# Learning a Thioredoxin Surface One Replacement at a Time

The target is a thioredoxin from Bacteroidota, a member of a family of small proteins that reduce disulfide bonds through a Cys-Gly-Pro-Cys motif. The binder is a minibinder of 91 residues. Residues in both chains are numbered along the sequences shown here.

Target sequence: MSRFQEILNGPLPVLVDMHATWCGPCKALAPIIEEVARATTGRMRVLKVDVDRNPQMARQYQVRGVPTLLLFSGGKVVWRTSGVVPAGTILEAVRTHTAQ

Starting binder, the first parent sequence: LELIPNEEYDEELVELAKKVFEAIINGKGVDVKKYESKDYVVLIVDLDEDSYLVFAYDKKDVRKGKKVKVDAYLFKRSDGGSPKYASFTIQ

A model of the two together, with the target as the first chain:
């Protein structure tokens, strides 16, 4: 079992930022993700995954473009979005789709 | 796995994006969400219920007093997440 799978199956929700170094919008999402991470300290894990370094994972979760956010609860994707969104959108999804 | 590029450059967007960005920095009543990291500022502005602009620029360019390159992405909620892209500079 990979370290990633261990985290996904852990007790906290996990927000995964699927990104690539060639992706301009991915850079714009980074400060937003930092704000979400600060707002959810101790209540959610936040991870970044480079799709070029992890192509099998991108395929497994059917990532068709970057950036893509995947929200996991209980080891399963409960919400996803693509593109750049405000922190409030992400935080509402966490509240709605996880036991926060 | 072959990923589809997320953005398409749109020269017609340049004029709109520049006007909106200048309205933001001149304090002209634009409602903006601002996000800041060590390296970048990101601004998000709704145009209507379907469309919003995302601006990004490097903080180092601002601190040096140089021309600042601004990247702008037009997202449409109805469009499945592939933005139109423009870039412009400001003093």

The site surrounds the target's Cys-Gly-Pro-Cys motif. It includes Trp22, Gly24 and Pro25, the helix residues Lys27, Ala28, Pro31, Ile32, Glu34 and Glu35, and the loop from Gly83 to Pro86, with Ala87 just beyond. Ala58, Arg59, Val63 and Arg64 form another edge. Much of this surface is nonpolar, but exposed backbone and a few charged side chains add polar features.

The starting binder meets it with an N-terminal loop and four strands. Its Leu1 and Leu3 cover the edge near Arg59 and Arg64, while Tyr35, Val42, Ile44, Tyr52, Val54, Tyr73 and Phe75 reach the helix and the Gly83–Pro86 loop.

Everything below, structures and binding outcomes alike, is computed; nothing has been measured in a laboratory. Each variant is compared with the parent sequence, which changes only when a variant is predicted to bind better.

## 1. F75I

Would F75I help or hurt the interaction with the target?

Prediction: Hurt. The variant is expected to bind less well, so the parent sequence stays. Phe75, on the binder's strand 4, lies against the target's Gly83 and Val84. With Ile75, the model cannot place the side chain reliably, so no new contacts can be read. Isoleucine is still nonpolar but has no aromatic ring, and losing that flat surface may be the cost.

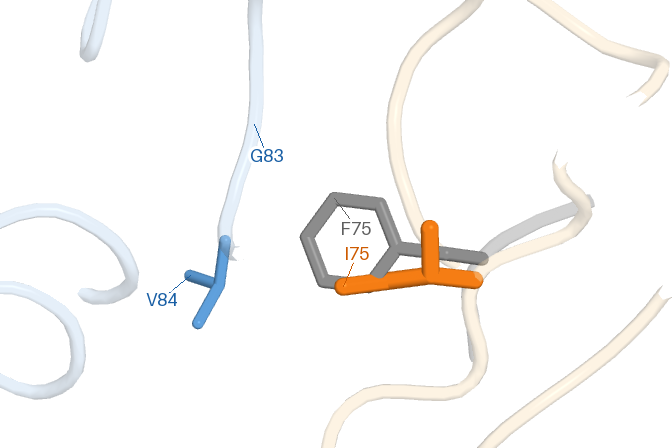
Close-up of F75I near the target's Gly83 and Val84, with the old side chain in gray, the new one in orange and the target's residues in blue. Dashes in these pictures mark polar contacts in a single prediction; only those that persist from model to model count as bonds in the text.

## 2. Y73V

Summarise the binding consequence of the Y73V variant for the target.

Prediction: Reduced binding, by a large margin. The parent sequence is kept. Tyr73 is also on strand 4, where its side chain rests on the target's Gly24 and Pro25, part of the Cys-Gly-Pro-Cys motif. Val73 has no dependable modelled position. Valine is much smaller than tyrosine and has no ring, so it probably cannot cover the same glycine-proline surface.

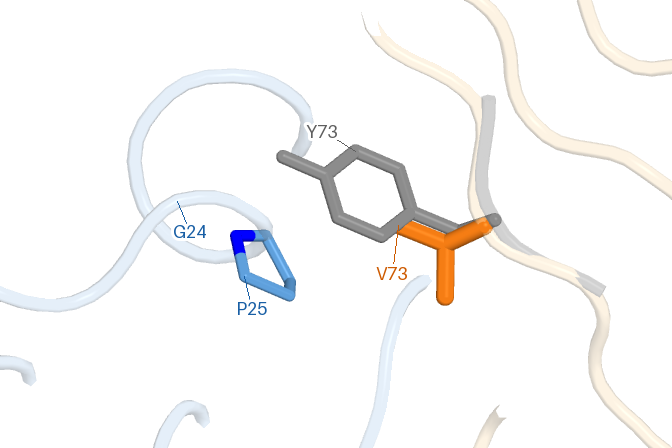
Close-up of Y73V laid onto the earlier design's pose, with the target's Gly24 and Pro25.

## 3. F75Y

Where does the F75Y variant stand relative to the parent sequence in terms of binding the target?

Prediction: Ahead of it. This variant becomes the new parent sequence. Tyr75 keeps the contact that Phe75 made with the target's Gly83 and Val84, and its side chain adds a hydrogen bond to the backbone of Val84. Elsewhere, the binder's Asn6 loses its packing against the target's Gly65 and Val66, yet the overall forecast still improves. A likely reason is that tyrosine keeps the aromatic ring while its hydroxyl satisfies a polar backbone group.

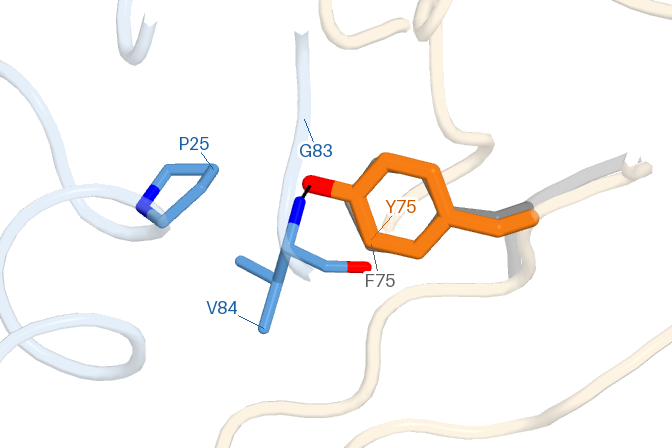
Close-up of F75Y with the target's Pro25, Gly83 and Val84.

## 4. K33R

Would K33R help or hurt the interaction with the target?

Prediction: Neither, really. The variant comes out about equal, and the parent sequence is unchanged. Lys33, on strand 1, lies along the target's Pro86, and Arg33 does the same. Both side chains are long and positively charged, which probably explains why the exchange matters so little.

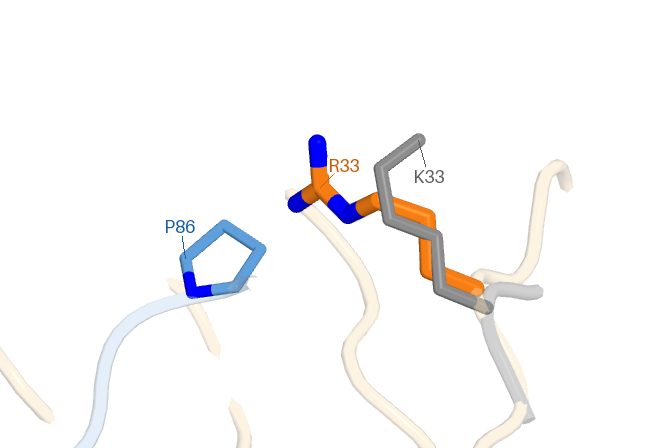
Close-up of K33R beside the target's Pro86.

## 5. Y52R + A56Y

Summarise the binding consequence of the Y52R + A56Y variant for the target.

Prediction: Reduced binding. The parent sequence stays. Both positions are on strand 3. The side chain of Tyr52 hydrogen-bonds to the backbone of the target's Val84; Arg52 loses that bond and rests on Pro86 instead. Ala56 only grazes the target's Ala28, whereas Tyr56 makes fuller contact with Lys27 and Ala28. The binder's Asn6 also regains contact with Val66. The lost hydrogen bond may outweigh these gains, but the replacements were made together, so neither can be blamed alone.

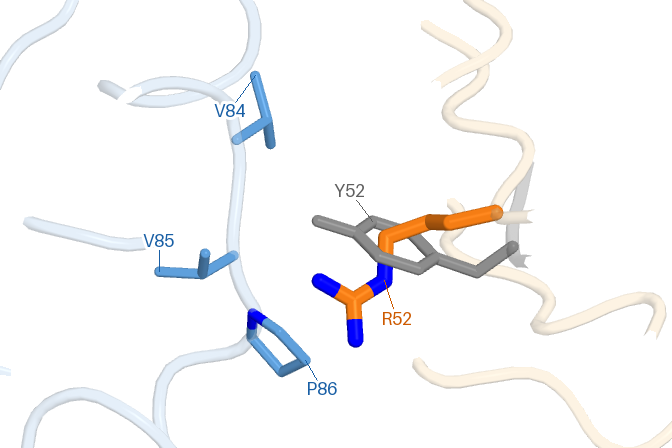
Close-up of Y52R, from the Y52R + A56Y variant, with the target's Val84, Val85 and Pro86.

## 6. L1W

Where does the L1W variant stand relative to the parent sequence in terms of binding the target?

Prediction: Level with it. There is no reason to replace the parent sequence. Leu1, in the N-terminal loop, makes only light contact with the target's Ala58, Arg59 and Val63. Trp1 settles more firmly against Arg59 and Arg64. That larger contact brings no predicted gain, and the contacts alone do not show why.

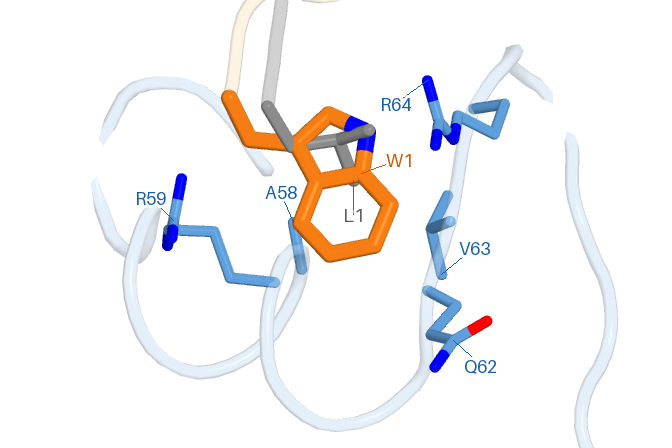
Close-up of L1W with the target's Ala58, Arg59, Gln62, Val63 and Arg64.

## 7. Y73V, now alongside Tyr75

Would Y73V help or hurt the interaction with the target, now that the parent sequence carries Tyr75?

Prediction: Hurt, and badly. The parent sequence remains. Tyr73 still covers the target's Gly24 and Pro25, but Val73 holds no lasting contact with the target. The new tyrosine at position 75 does not make up for the loss of its neighbor on the strand. As before, valine's small size and missing ring offer a reasonable explanation.

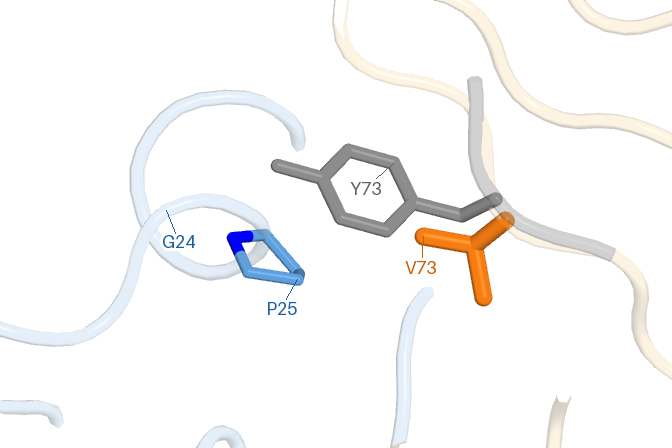
Close-up of Y73V in the Tyr75 background, with the target's Gly24 and Pro25.

## 8. V54A

Summarise the binding consequence of the V54A variant for the target.

Prediction: Strongly reduced binding. The parent sequence holds its place. Val54, on strand 3, presses against the target's Val84. Ala54 is not placed with any confidence. Alanine is nonpolar too, but it has less side chain to offer, so the likely problem is lost nonpolar contact with Val84.

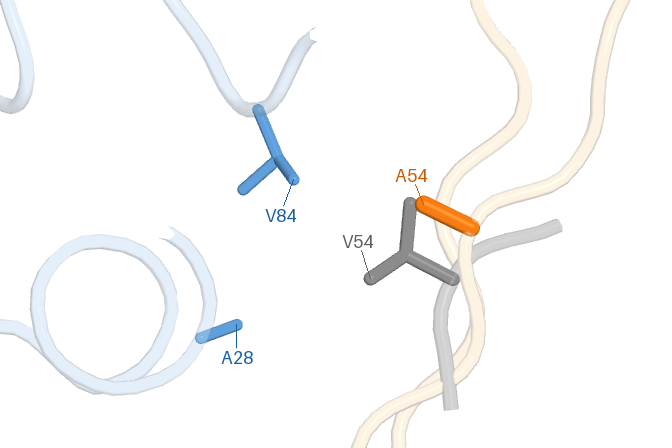
Close-up of V54A with the target's Ala28 and Val84.

## 9. Y35N

Where does the Y35N variant stand relative to the parent sequence in terms of binding the target?

Prediction: Far behind it. The parent sequence is retained. Tyr35, on strand 1, touches the target's Pro31, Ile32, Glu35, Pro86 and Ala87, and its side chain hydrogen-bonds to the backbone of Ala87. Asn35 still touches Pro31 and Ile32 and forms a hydrogen bond with Glu35, but its contacts with Pro86 and Ala87 are gone. One new polar bond does not seem to repay the loss of a large aromatic side chain.

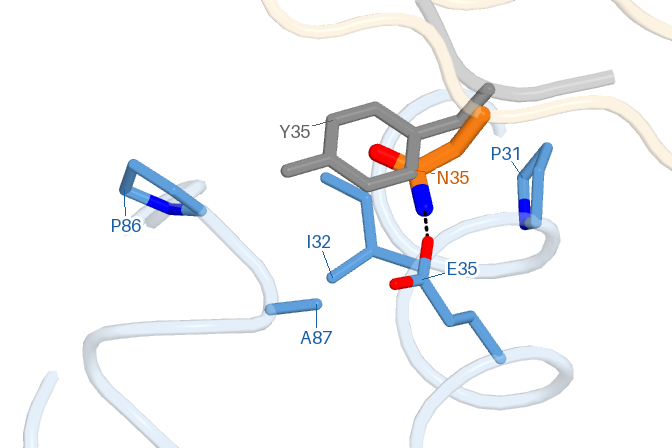
Close-up of Y35N with the target's Pro31, Ile32, Glu35, Pro86 and Ala87.

## 10. Y35V

Would Y35V help or hurt the interaction with the target?

Prediction: Hurt, again by a large margin. The parent sequence does not change. Val35 keeps contact with the target's Pro31 and Ile32, but loses Tyr35's reach to Glu35, Pro86 and Ala87, along with the hydrogen bond to Ala87's backbone. Valine suits a nonpolar surface, yet it is small and cannot hydrogen-bond through its side chain. Being nonpolar is apparently not enough here.

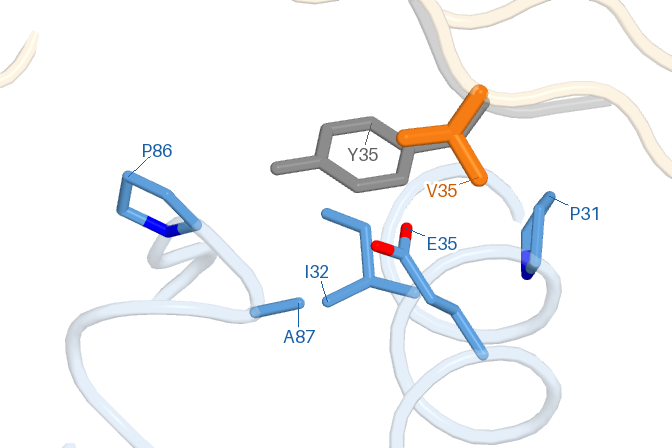
Close-up of Y35V with the target's Pro31, Ile32, Glu35, Pro86 and Ala87.

## 11. Y40H + Y73Q

Summarise the binding consequence of the Y40H + Y73Q variant for the target.

Prediction: Greatly reduced binding. The parent sequence stays in use. Tyr40, on strand 2, has only slight contact with the target's Lys27 and Pro31, while Tyr73 rests on Gly24 and Pro25. Neither His40 nor Gln73 is modelled reliably. Glutamine lacks an aromatic ring, which would fit the earlier losses at position 73, but this paired variant cannot separate the two effects.

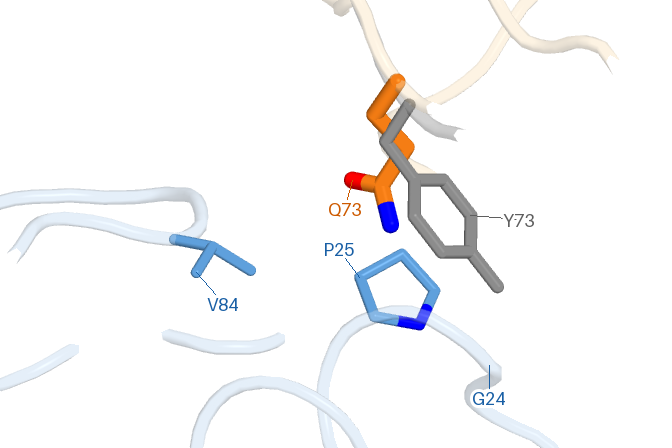
Close-up of Y73Q, from the Y40H + Y73Q variant, with the target's Gly24, Pro25 and Val84.

## 12. Y52F + Y73D

Where does the Y52F + Y73D variant stand relative to the parent sequence in terms of binding the target?

Prediction: Far behind it. The parent sequence is kept. Tyr52 supplies a side-chain hydrogen bond to the backbone of the target's Val84, and Tyr73 covers Gly24 and Pro25. Neither replacement has a trustworthy modelled position. Phenylalanine keeps the ring but has no hydroxyl, while aspartate brings a negative charge and no ring. Either change could contribute, and their shares remain unknown.

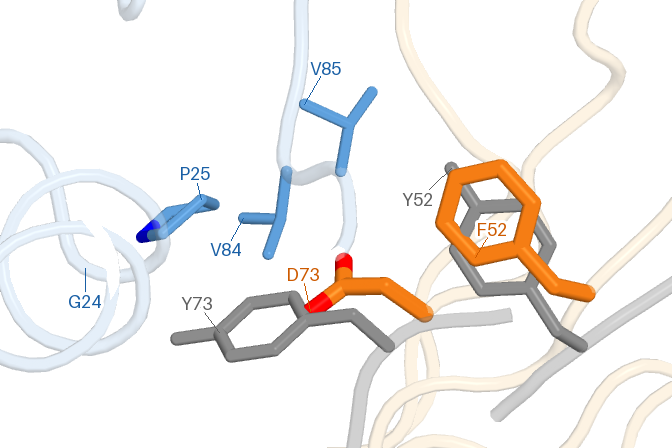
Close-up of Y52F + Y73D with the target's Gly24, Pro25, Val84 and Val85.

## 13. Y75L

Would Y75L help or hurt the interaction with the target?

Prediction: Hurt, severely. The parent sequence remains. Tyr75 covers the target's Gly83 and Val84 and hydrogen-bonds to Val84's backbone. Leu75 has no dependable placement. Leucine is nonpolar but offers neither the ring nor the hydroxyl, so it probably gives up both kinds of interaction.

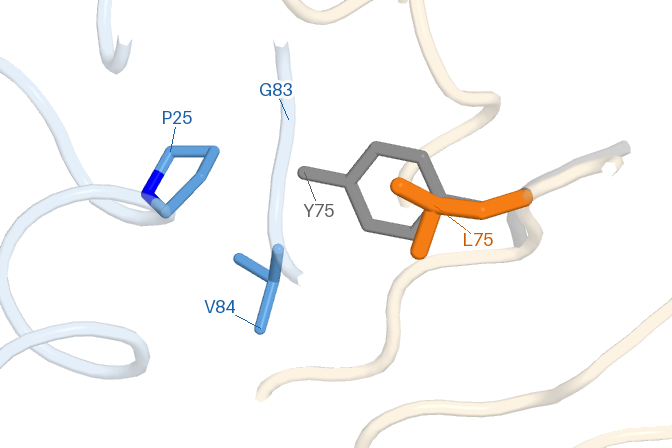
Close-up of Y75L with the target's Pro25, Gly83 and Val84.

## 14. K33R + S37G

Summarise the binding consequence of the K33R + S37G variant for the target.

Prediction: Essentially unaltered binding. The parent sequence is not replaced. Arg33 lies on the target's Pro86 just as Lys33 does. In the nearby loop, Ser37 sits against Pro31, while Gly37 makes only glancing contact with Pro31 and Glu34. Serine's side chain is small to begin with, so removing it may cost little.

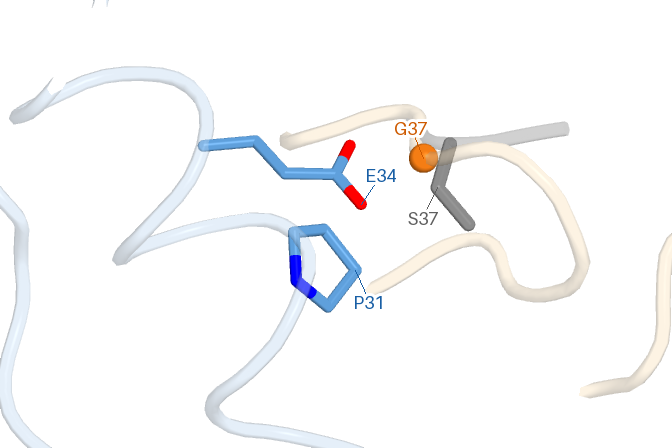
Close-up of S37G, from the K33R + S37G variant, with the target's Pro31 and Glu34.

## 15. E36I + V42F

Where does the E36I + V42F variant stand relative to the parent sequence in terms of binding the target?

Prediction: Far behind it. The parent sequence carries on. Glu36, on strand 1, makes slight contact with the target's Pro31 and Glu34. Val42, on strand 2, packs against Ala28 and Pro31. Neither new side chain is placed reliably. Phenylalanine may be too bulky for the space valine fills, but the simultaneous change at position 36 leaves that unproven.

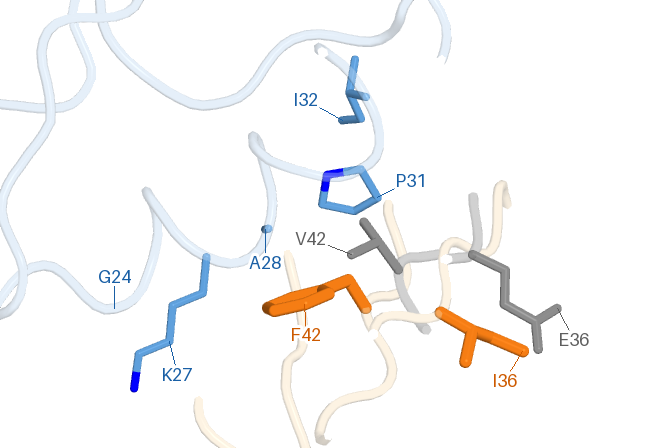
Close-up of E36I + V42F with the target's Gly24, Lys27, Ala28, Pro31 and Ile32.

## 16. I44V

Would I44V help or hurt the interaction with the target?

Prediction: Hurt. The parent sequence stays. Ile44, on strand 2, packs against the target's Pro86. Val44 has only faint contact with Ile32 and Pro86, and the binder's Lys33 loses its own contact with Pro86. Valine is one carbon smaller than isoleucine, and that small difference plausibly weakens the nonpolar contact.

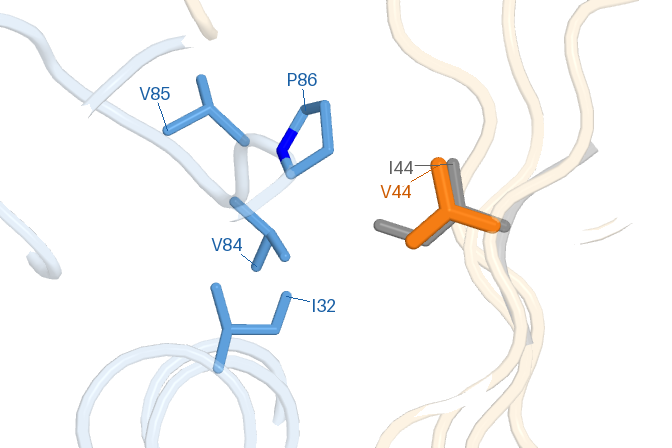
Close-up of I44V with the target's Ile32, Val84, Val85 and Pro86.

## 17. Y35R

Summarise the binding consequence of the Y35R variant for the target.

Prediction: Much reduced binding. The parent sequence is unchanged. Tyr35 spans the target's Pro31, Ile32, Glu35, Pro86 and Ala87 and hydrogen-bonds to Ala87's backbone. Arg35 has no reliable modelled position. Arginine is long and could in principle attract the negatively charged Glu35, but it lacks the aromatic ring that this mostly nonpolar patch seems to favor.

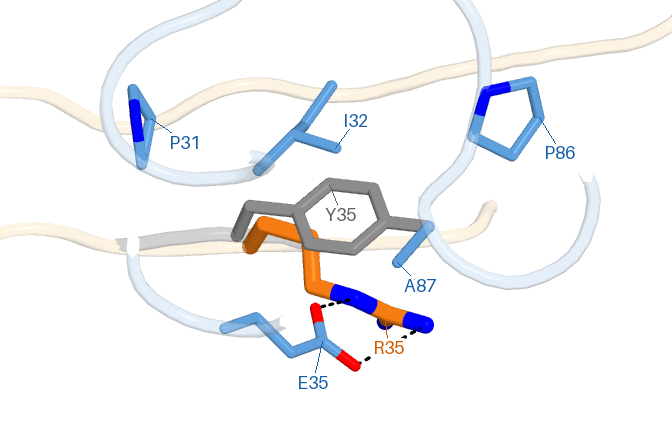
Close-up of Y35R with the target's Pro31, Ile32, Glu35, Pro86 and Ala87.

## 18. N6D + A56L

Where does the N6D + A56L variant stand relative to the parent sequence in terms of binding the target?

Prediction: Ahead of it. This variant becomes the parent sequence. Asn6, in the N-terminal loop, has only slight contact with the target's Val66, and Asp6 keeps no steady contact. On strand 3, Ala56 just grazes Ala28, while Leu56 packs against both Lys27 and Ala28. The added nonpolar contact at position 56 is a plausible source of the gain, but the replacements were not tested separately.

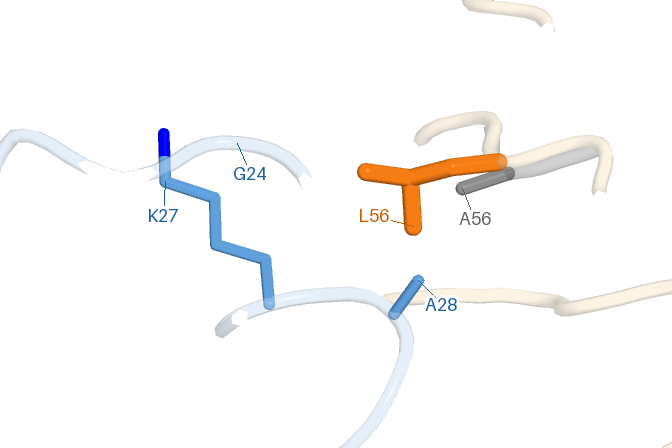
Close-up of A56L, from the N6D + A56L variant, with the target's Gly24, Lys27 and Ala28.

## The final design

The last variant is the overall best. It carries N6D, A56L and F75Y, and is predicted to bind far better than the starting binder.

Final binder sequence: LELIPDEEYDEELVELAKKVFEAIINGKGVDVKKYESKDYVVLIVDLDEDSYLVFLYDKKDVRKGKKVKVDAYLYKRSDGGSPKYASFTIQ

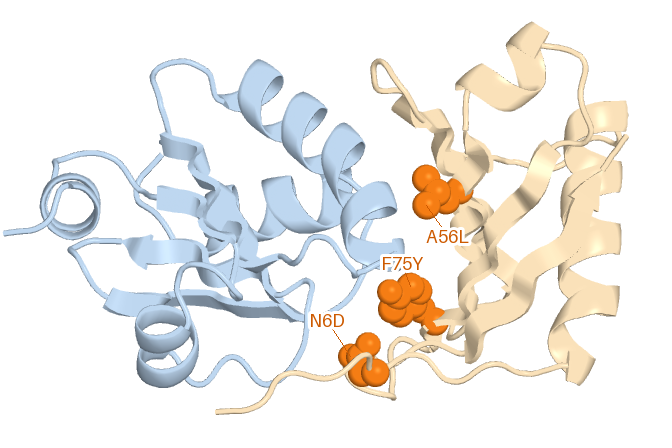
The whole final complex, with the target in pale blue, the binder in pale orange and the side chains that differ from the start shown as orange spheres.

## What this target wants from a binder

The predictions favor tyrosines at three binder positions. Tyr35 spans the target's Pro31, Ile32 and Ala87 region, and asparagine, valine and arginine all fare far worse there. Tyr73 covers Gly24 and Pro25; valine fails twice, while glutamine and aspartate appear only in poor paired variants. At position 75, tyrosine beats phenylalanine, and isoleucine and leucine both lose ground. A ring plus a hydroxyl near Val84's backbone looks like the best match.

Between these tyrosines, the predictions favor nonpolar side chains of the right size. Val54 should not shrink to alanine, nor Ile44 to valine. Val42 is probably best left alone, though its only test was paired. Tyr52's hydrogen bond to Val84 also looks worth keeping, with the same caution. Leucine at position 56 is promising but unproven by itself; tyrosine there appeared only in a weaker pair.

The edges are more forgiving. Lysine and arginine serve equally well at position 33 beside Pro86, Trp1 offers no advantage over Leu1, and Ser37 can apparently become glycine at little cost. What to avoid, then, is trimming the nonpolar core or trading its tyrosines for small, charged or ringless side chains, even when a replacement offers a new polar contact.